Editing an antibody Fv against an ArsR-type helix-turn-helix protein

The surface this Fv covers is a pair of short helices and the loop joining them, flanked by the start of another helix on one side and the turn between two strands on the other. It belongs to an HTH arsR-type domain-containing protein from Lactobacillaceae. The structures and binding effects described here may be plausible, but all are computed and none is measured.

Target: MSNSEMEPKQKAALDEFINDLDILNALADKHRQQIIILLGARLKQGMTVGDLTAQLDISQPAVSHHLKILRGVHIVDSLKNGLENNYFLTLDDTLERLERIVKLIRESNA

Starting Fv: VH: EVQLQQSGPELVKPGASVKISCKASGYTFTNFSINWMKQSPEKSLEWIGEISNDGTFSTDNQKFKAKATLTVDKSSSTAYMQLKSLTSEDSAVYYCARPNLDYWGQGTSVTVSS VL: DIVLTQSPASLAVSLGQRATISCRASESLLVDGKNQLQWYQQKPGQPPKVLIYAASKLASGVPARFSGSGSGTDFSLNIHPVEEDDIAMYFCQQQKDFPLTFGGGTKLEIK

Predicted complex (target, then binder):
Amino acid sequence: MSNSEMEPKQKAALDEFINDLDILNALADKHRQQIIILLGARLKQGMTVGDLTAQLDISQPAVSHHLKILRGVHIVDSLKNGLENNYFLTLDDTLERLERIVKLIRESNA
Amino acid sequence: EVQLQQSGPELVKPGASVKISCKASGYTFTNFSINWMKQSPEKSLEWIGEISNDGTFSTDNQKFKAKATLTVDKSSSTAYMQLKSLTSEDSAVYYCARPNLDYWGQGTSVTVSS
Amino acid sequence: DIVLTQSPASLAVSLGQRATISCRASESLLVDGKNQLQWYQQKPGQPPKVLIYAASKLASGVPARFSGSGSGTDFSLNIHPVEEDDIAMYFCQQQKDFPLTFGGGTKLEIK
């Protein structure tokens, strides 16, 4: 289907998918999925990089790398507590963006 | 007791490839990744990369991207590093190590000579 | 890349005296209030052996005459009293970011 023939709803869905590809890429990694699961179990307390590293099979710099990716798409954030950063899930914006993609795709399929 | 046992010395010609092994023994291999380091004859140390025990995470120093390929065989608890297109600049001792580099293999000497 | 600059490159110390080795990082090595810096000893024909982790914590089995200090960007390894068994190369190494990097090394000799 050429761009000149694309329906307005189909174009809107494609644009939203492309704009949110960073979220999909962030979720498509085993270790980032494990981090999300671990943080989900600690919603009130959060976890430091050291806490997460103790539960994973990769180095602390590798965990920090994954947290940077997740933070960049607003799946996690951190709060400074003294000298430590505690990471926690921040899903509201991400869930809204994912719901929008699904909604737009379904509307274009009518 | 945890032990990282590396393959023996390699004497090779320029342009060849070598594959160095690092076998973990003890019960903890499945709990950590393996890092690789190069130590030049002048004693400088360089990190080559890290690979997880199932290969699902792998990252490398950009300097070594075209030179080294990291793989792992989970069933044998063995990590591998392949060095290709060898030159005299690749003559060094290569080490594997656990995360945080707190335990190192004994080293594998690679000598590239014509 | 985080650059680690060790000094001096070579150090000769009398038995029983103090050896001090410096490591300076091009950026802070703090992660969650902990310094991501380790010190290693390497004797000829052997792999490096960790002496100090987190800048100041003595590794298991390492004699108390080794100590580490510093924070952020400036770190030191101290050996006091220096013994003949301490003749070796010493390296600092950062664990904060990829690529992991090492200092250039310091050769310790006995006068």

Numbering runs sequentially along each chain rather than following an antibody scheme. Each trial edits the incumbent, meaning the best design so far, and is judged against it.

Trial 1 combines light-chain D32S, F98S and L100N. Asp32, in CDR-L1, hydrogen bonds to target Val49 and Asn85 and lies against Glu84. In CDR-L3, Phe98 covers target Pro61 and Ala62, and Leu100 also leans on Pro61. This binder is predicted to be a much weaker hit than the incumbent. It has no reliable pose to inspect. Removing a carboxylate and both nonpolar contacts with the proline could well be costly, but the blame cannot be divided.

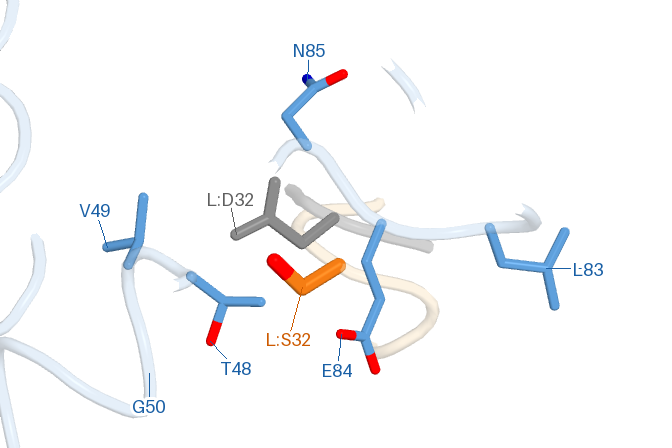
Light-chain D32S near target Val49, Glu84 and Asn85, with the old side chain gray, the new one orange and target residues blue, as in every close-up. Only one of the repeated predictions is pictured each time, with dashes for its possible hydrogen bonds; the discussion ignores those that don't recur across predictions.

Trial 2 makes heavy-chain S33G and T56A with light-chain F98M. Ser33, in CDR-H1, shares a backbone-to-backbone hydrogen bond with target Asp57, Thr56 in CDR-H2 rests on target Lys30, and Phe98 covers Pro61 and Ala62. No real effect on affinity is expected, and the incumbent stays. Glycine keeps the backbone bond, alanine still meets Lys30, and methionine covers the same patch while reaching target His65. Each replacement apparently does its predecessor's job.

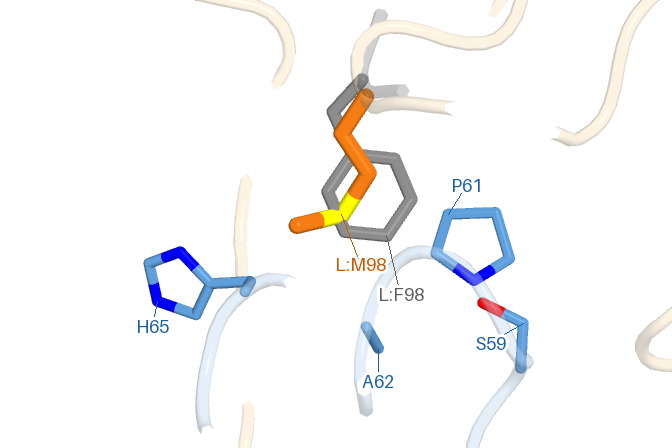
Light-chain F98M beside target Pro61, Ala62 and His65.

Trial 3 is light-chain D32K alone, reversing the charge of the residue that bonds to target Asn85 and the Val49 backbone. In our computational screen, it is predicted to weaken binding sharply. No convincing pose emerges. Lysine might look attractive beside target Glu84, but its amine cannot accept hydrogen bonds. Val49 lies at the start of a helix, where exposed backbone NH groups usually welcome a carboxylate, and that probably matters more.

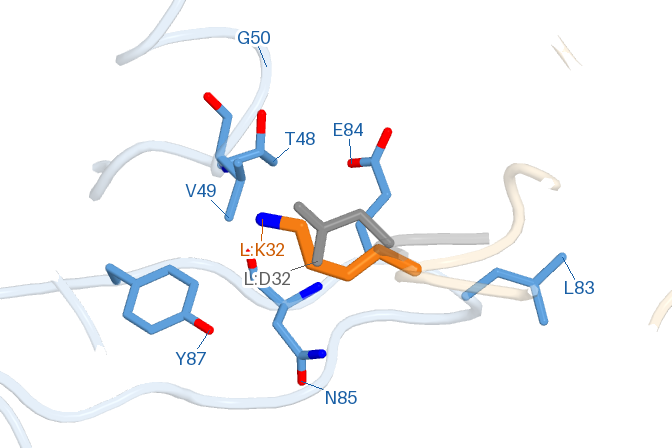
Light-chain D32K, laid onto the earlier design's pose, near target Val49, Glu84 and Asn85.

Trial 4 takes heavy-chain F32Y and S33R with light-chain G33A. Phe32 only grazes target Asp57, Ser33 bonds to its backbone, and Gly33 makes a backbone bond to target Leu83. The model rates this a weaker hit than the incumbent. Its placement is too uncertain to read contacts from. Both position-33 edits enlarge a small residue where the main chains meet, so crowding is a reasonable guess.

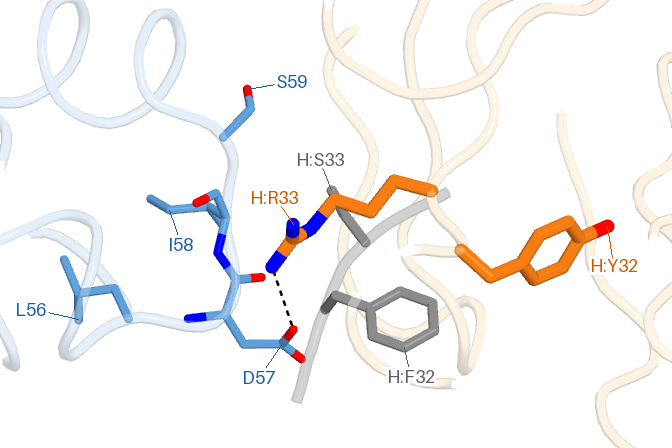
Heavy-chain S33R and F32Y beside target Leu56, Asp57, Ile58 and Ser59.

Trial 5 brings together heavy-chain T30L, S52A and F57Y. Thr30 brushes target Asp57, Ser52 sits lightly by His31, Asp57 and Ile58, and Phe57 packs against target His31, Ile58, Ala62 and His66. The predicted effect on affinity is detrimental. With no dependable pose, the cause stays open, though Phe57 has the most existing contact to disturb.

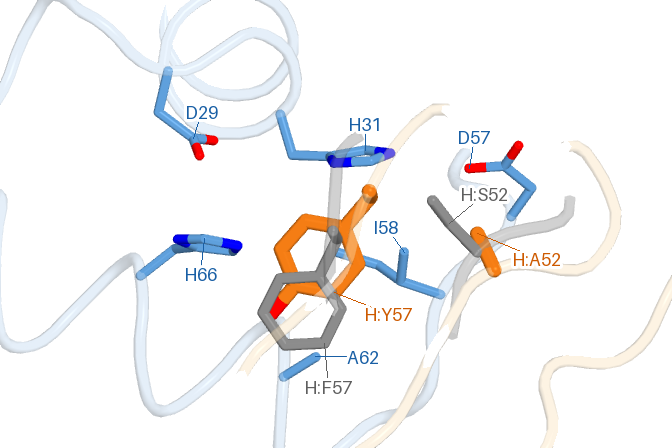
Heavy-chain F57Y and S52A near target His31, Ile58, Ala62 and His66.

Trial 6 joins heavy-chain E50K to light-chain K96F and D97Y. Glu50, in CDR-H2, hydrogen bonds to both the backbone and side chain of target Ser59, while the two light-chain residues only skim Pro61. The computation has binding weakening greatly. The Fv finds no settled position. I suspect E50K, since lysine cannot reproduce a carboxylate's hold on Ser59, but the trial does not isolate it.

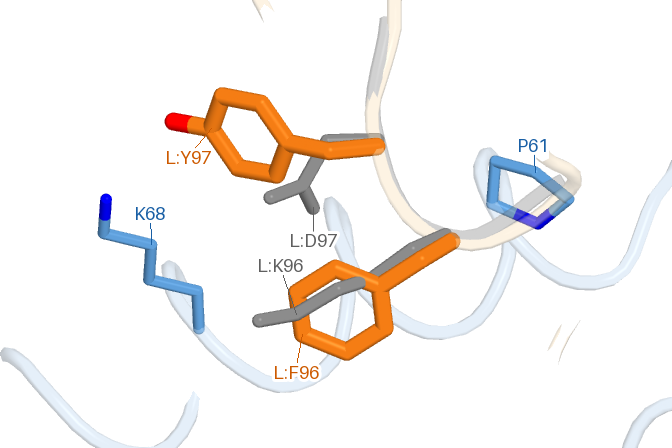
Light-chain D97Y and K96F, laid onto the earlier design's pose, near target Pro61 and Lys68.

Trial 7 is heavy-chain P99Q, in CDR-H3, where the proline rests on target Ser59. The Gln99 binder is predicted to be a stronger hit and becomes the incumbent. Glutamine keeps the Ser59 contact, packs against target Ile58 and hydrogen bonds to its backbone. Light-chain Val31 also comes to rest on target Gln60. The likely benefit is a longer side chain with a donor for the loop's backbone, something proline cannot offer.

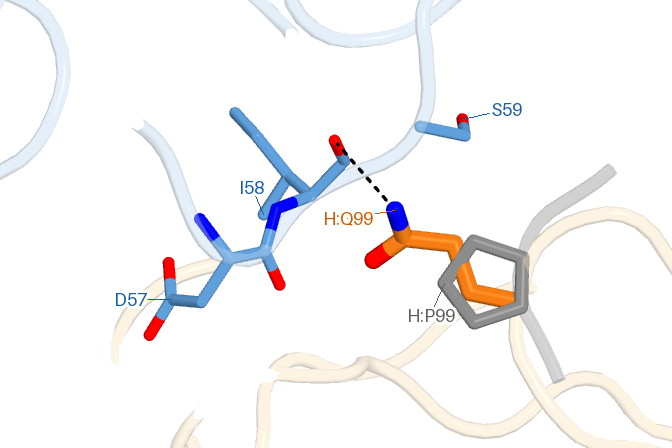
Heavy-chain P99Q against target Asp57, Ile58 and Ser59.

Trial 8 makes heavy-chain N31Y with light-chain D32Y and Q95N. Asn31 is just within reach of target Leu56 and Asp57, and Gln95 of Gln60 and Pro61, while Asp32 bonds to the backbones of target Val49 and Asn85. The expected effect on affinity is strongly detrimental. No trustworthy pose results. This is another poor showing for a design lacking the light-chain carboxylate, although the companion edits may contribute.

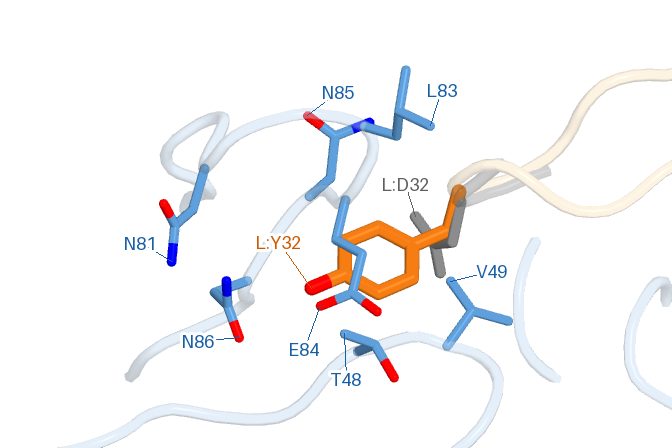
Light-chain D32Y, laid onto the earlier design's pose, near target Val49, Glu84 and Asn85.

Trial 9 combines heavy-chain D54N with light-chain G33M and Q95T. Asp54, in CDR-H2, forms a salt bridge with target Lys30 but also sits near the like-charged Asp57. Gly33 bonds to the target Leu83 backbone, and Gln95 lightly meets Gln60 and Pro61. The screen predicts much weaker binding. The pose is unresolved, and either the loss of the salt bridge's charge or the bulk replacing glycine could be responsible.

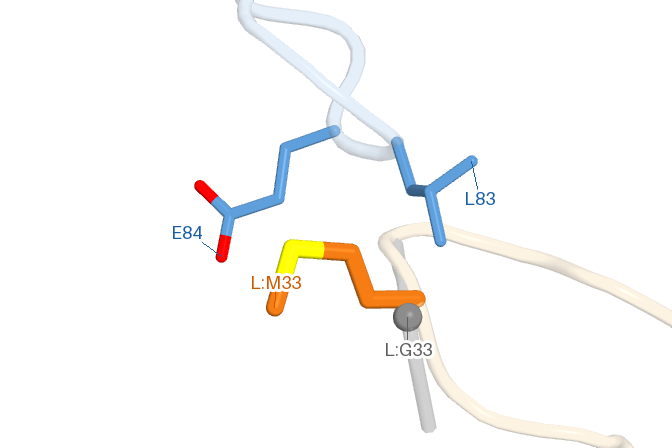
Light-chain G33M beside target Leu83 and Glu84.

Trial 10 tries heavy-chain S52L with light-chain G33A and K96I. Ser52 borders target His31, Asp57 and Ile58, Gly33 pairs with Leu83, and the Lys96 backbone now bonds to target Gln60. This is modelled as a far weaker hit than the incumbent. Again the contacts cannot be read. Leucine may not fit the serine's space, and every design replacing Gly33 has fared worse, though always with other edits aboard.

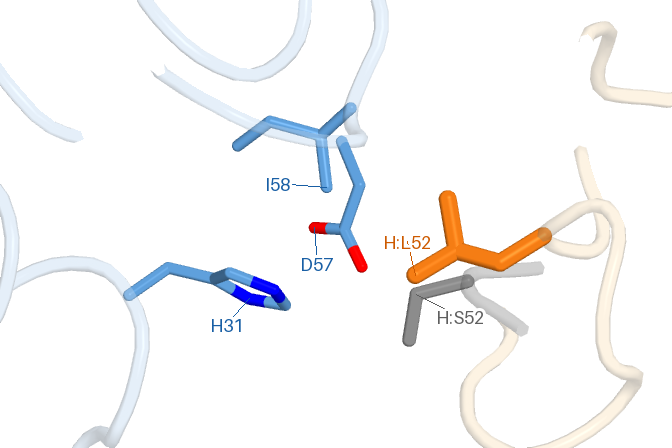
Heavy-chain S52L near target His31, Asp57 and Ile58.

Trial 11 is heavy-chain F57Y by itself, adding a hydroxyl to the ring that packs on target Ile58, Ala62 and His66. The computed effect on affinity is heavily detrimental. Tyrosine keeps Ala62 and His66 but trades Ile58 for His31. Elsewhere, heavy-chain Ser33 loses its bond to target Asp57, Glu50 its bond to the Ser59 backbone, and Thr56 its contact with Lys30. Light-chain Val31 and Leu100 gain some packing, evidently too little. In this setting, accommodating the hydroxyl seems to loosen the heavy chain's grip on the loop.

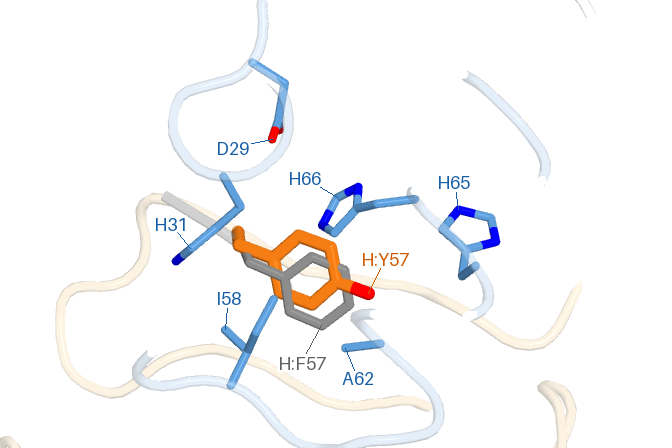
Heavy-chain F57Y among target His31, Ile58, Ala62, His65 and His66.

Trial 12 is heavy-chain F32Y alone, at a ring that scarcely reaches target Asp57. Binding is predicted to stay about the same, so the incumbent remains. Tyrosine makes equally little contact. That suggests a tolerant position, and shifts suspicion for trial 4 toward its other edits.

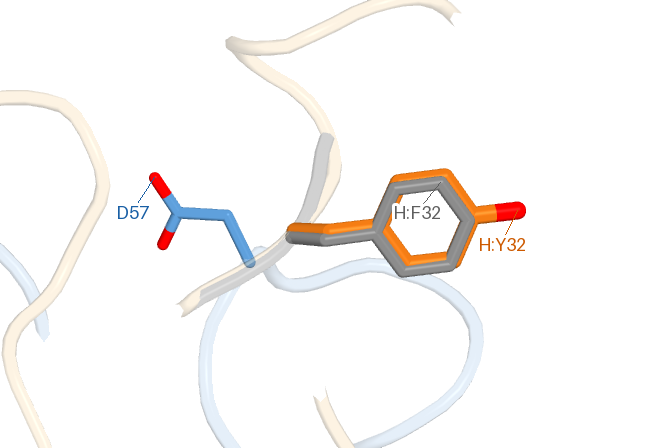
Heavy-chain F32Y near target Asp57.

Trial 13 combines heavy-chain F57Y and Q99K with light-chain V31F. Phe57 packs on target Ile58, Ala62 and His66, Gln99 bonds to the Ile58 backbone, and Val31 touches Gln60. The result is a stronger predicted hit, and all three edits enter the incumbent. Lys99 bonds to the backbones of target Thr53 and Leu56, at the end of a helix where free carbonyls suit a positive amine. Phe31 spans target Val49 and Gln60. Tyr57 now reaches His31 without giving up Ile58, and heavy-chain Ser33 and Asn53 gain bonds to target Asp57. Perhaps a better-secured loop lets the tyrosine fit, or its partners simply outweigh its cost. Its effect cannot be read from the group's success.

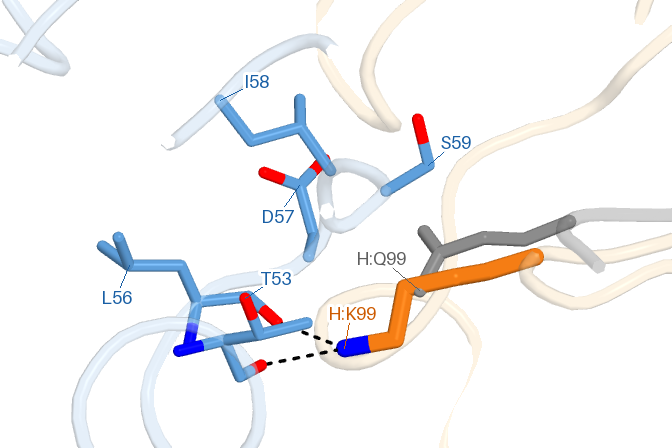
Heavy-chain Q99K beside target Thr53, Leu56, Asp57, Ile58 and Ser59.

Trial 14 makes light-chain D32E, F98N and L100F. Asp32 bonds to target Asn85 and lies against Glu84, Phe98 covers Pro61 and Ala62, and Leu100 now only brushes Pro61. The modelled effect on affinity is beneficial, and this becomes the incumbent. Glu32 bonds to the backbones of target Val49 and Gly50, plausibly capping the helix start, despite the nearby negative charge of Glu84. Asn98 makes little contact, but Phe100 takes over on Pro61. Light-chain Lys96 regains its backbone bond to target Gln60, while Gly33 loses its bond to Leu83. The longer acid and the relocated ring both make chemical sense, but neither is tested alone.

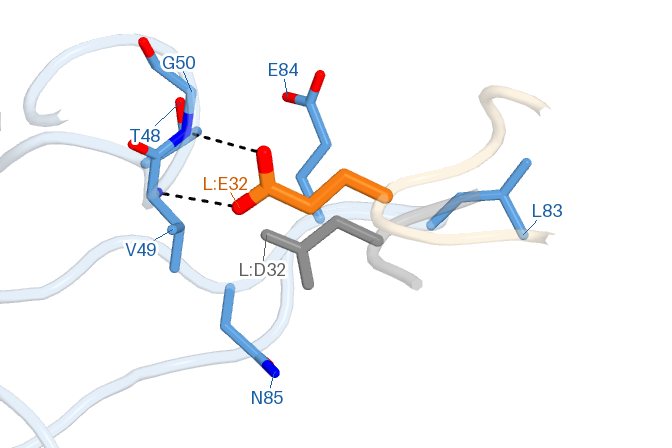
Light-chain D32E near target Val49, Gly50, Glu84 and Asn85.

Trial 15 takes light-chain F31L, K96F and N98A. Phe31 packs on target Val49 and Gln60, the Lys96 backbone bonds to Gln60, and Asn98 is at the edge of Pro61. Our calculations predict weaker binding. Leucine holds Gln60 but misses Val49, Phe96 loses the backbone bond, and Ala98 stays peripheral. The smaller nonpolar footprint and the missing bond are both candidate explanations.

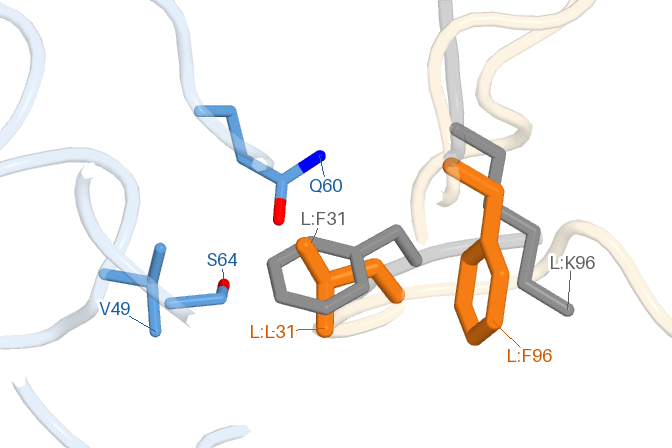
Light-chain F31L and K96F near target Val49, Gln60 and Ser64.

Trial 16 is heavy-chain T56S, at a residue now only loosely touching target Lys30 and His31. This binder is predicted to be comparable to the incumbent, which stays. Serine is just as loosely engaged, and heavy-chain Tyr57 picks up target His65 with no evident payoff. The threonine's methyl group seems dispensable.

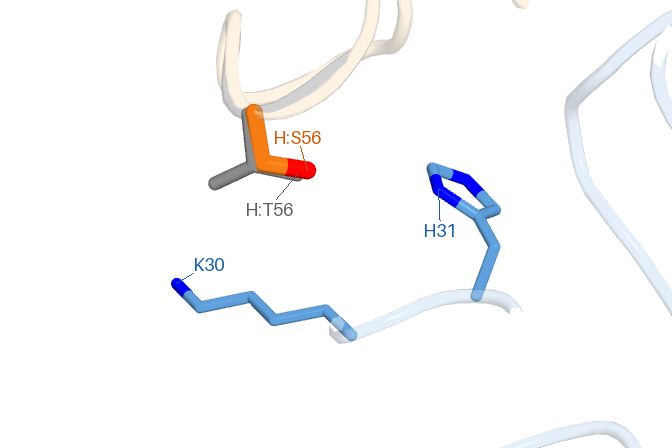
Heavy-chain T56S near target Lys30 and His31.

Trial 17 joins heavy-chain N31K and N53S to light-chain K96F. Asn31 grazes target Leu56 and Asp57, Asn53 bonds to Asp57 through backbone and side chain, and the Lys96 backbone bonds to target Gln60. Essentially no effect on affinity is expected, and the edits are not kept. Lys31 remains marginal, Ser53 preserves both bonds, and this time Phe96 retains the Gln60 bond. Phenylalanine can evidently be tolerated there, which points toward F31L in trial 15 without proving it.

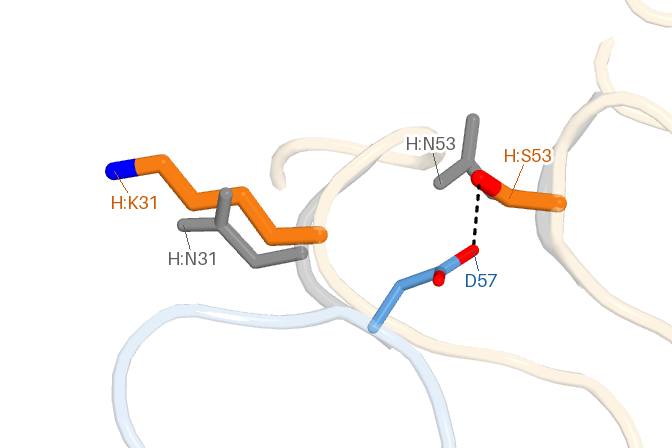
Heavy-chain N53S and N31K beside target Asp57.

The best design overall is the one from trial 14, carrying heavy-chain F57Y and P99K with light-chain V31F, D32E, F98N and L100F. It is predicted to bind far better than the starting Fv, though its modelled interface is only moderately certain.

Final Fv: VH: EVQLQQSGPELVKPGASVKISCKASGYTFTNFSINWMKQSPEKSLEWIGEISNDGTYSTDNQKFKAKATLTVDKSSSTAYMQLKSLTSEDSAVYYCARKNLDYWGQGTSVTVSS VL: DIVLTQSPASLAVSLGQRATISCRASESLLFEGKNQLQWYQQKPGQPPKVLIYAASKLASGVPARFSGSGSGTDFSLNIHPVEEDDIAMYFCQQQKDNPFTFGGGTKLEIK

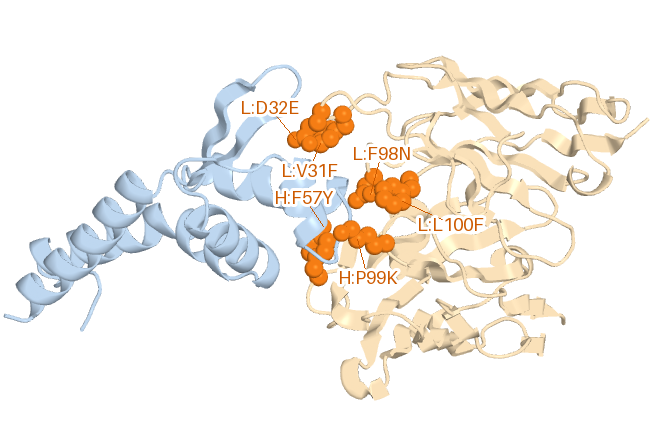
The whole final complex, with the target pale blue, the binder pale orange and side chains that differ from the start as orange spheres.

What the predictions favor for this target is a binder that satisfies exposed backbone in and around the Leu56 to Ser59 loop. Heavy-chain 99 does best with a long donor, here lysine reaching target Thr53 and Leu56. Heavy-chain Glu50 holds target Ser59, while small residues at heavy-chain 33 and 53 bond to target Asp57. Light-chain 32 favors an acid at the helix start formed by target Val49 and Gly50, and light-chain 95 and 96 hold target Gln60 through their backbones.

Around those bonds, the models favor rings: light-chain Phe31 on target Val49 and Gln60, light-chain Phe100 on Pro61, and heavy-chain 57 on Ala62 and His66, where tyrosine succeeds only alongside other edits. Heavy-chain 31, 32 and 56 look tolerant. The clearest thing to avoid is a positive charge at light-chain 32. On the weaker evidence of combined edits, also avoid reversing heavy-chain Glu50, adding bulk at heavy-chain 33 or 52 or light-chain 33, and leaving target Pro61 without a nonpolar partner.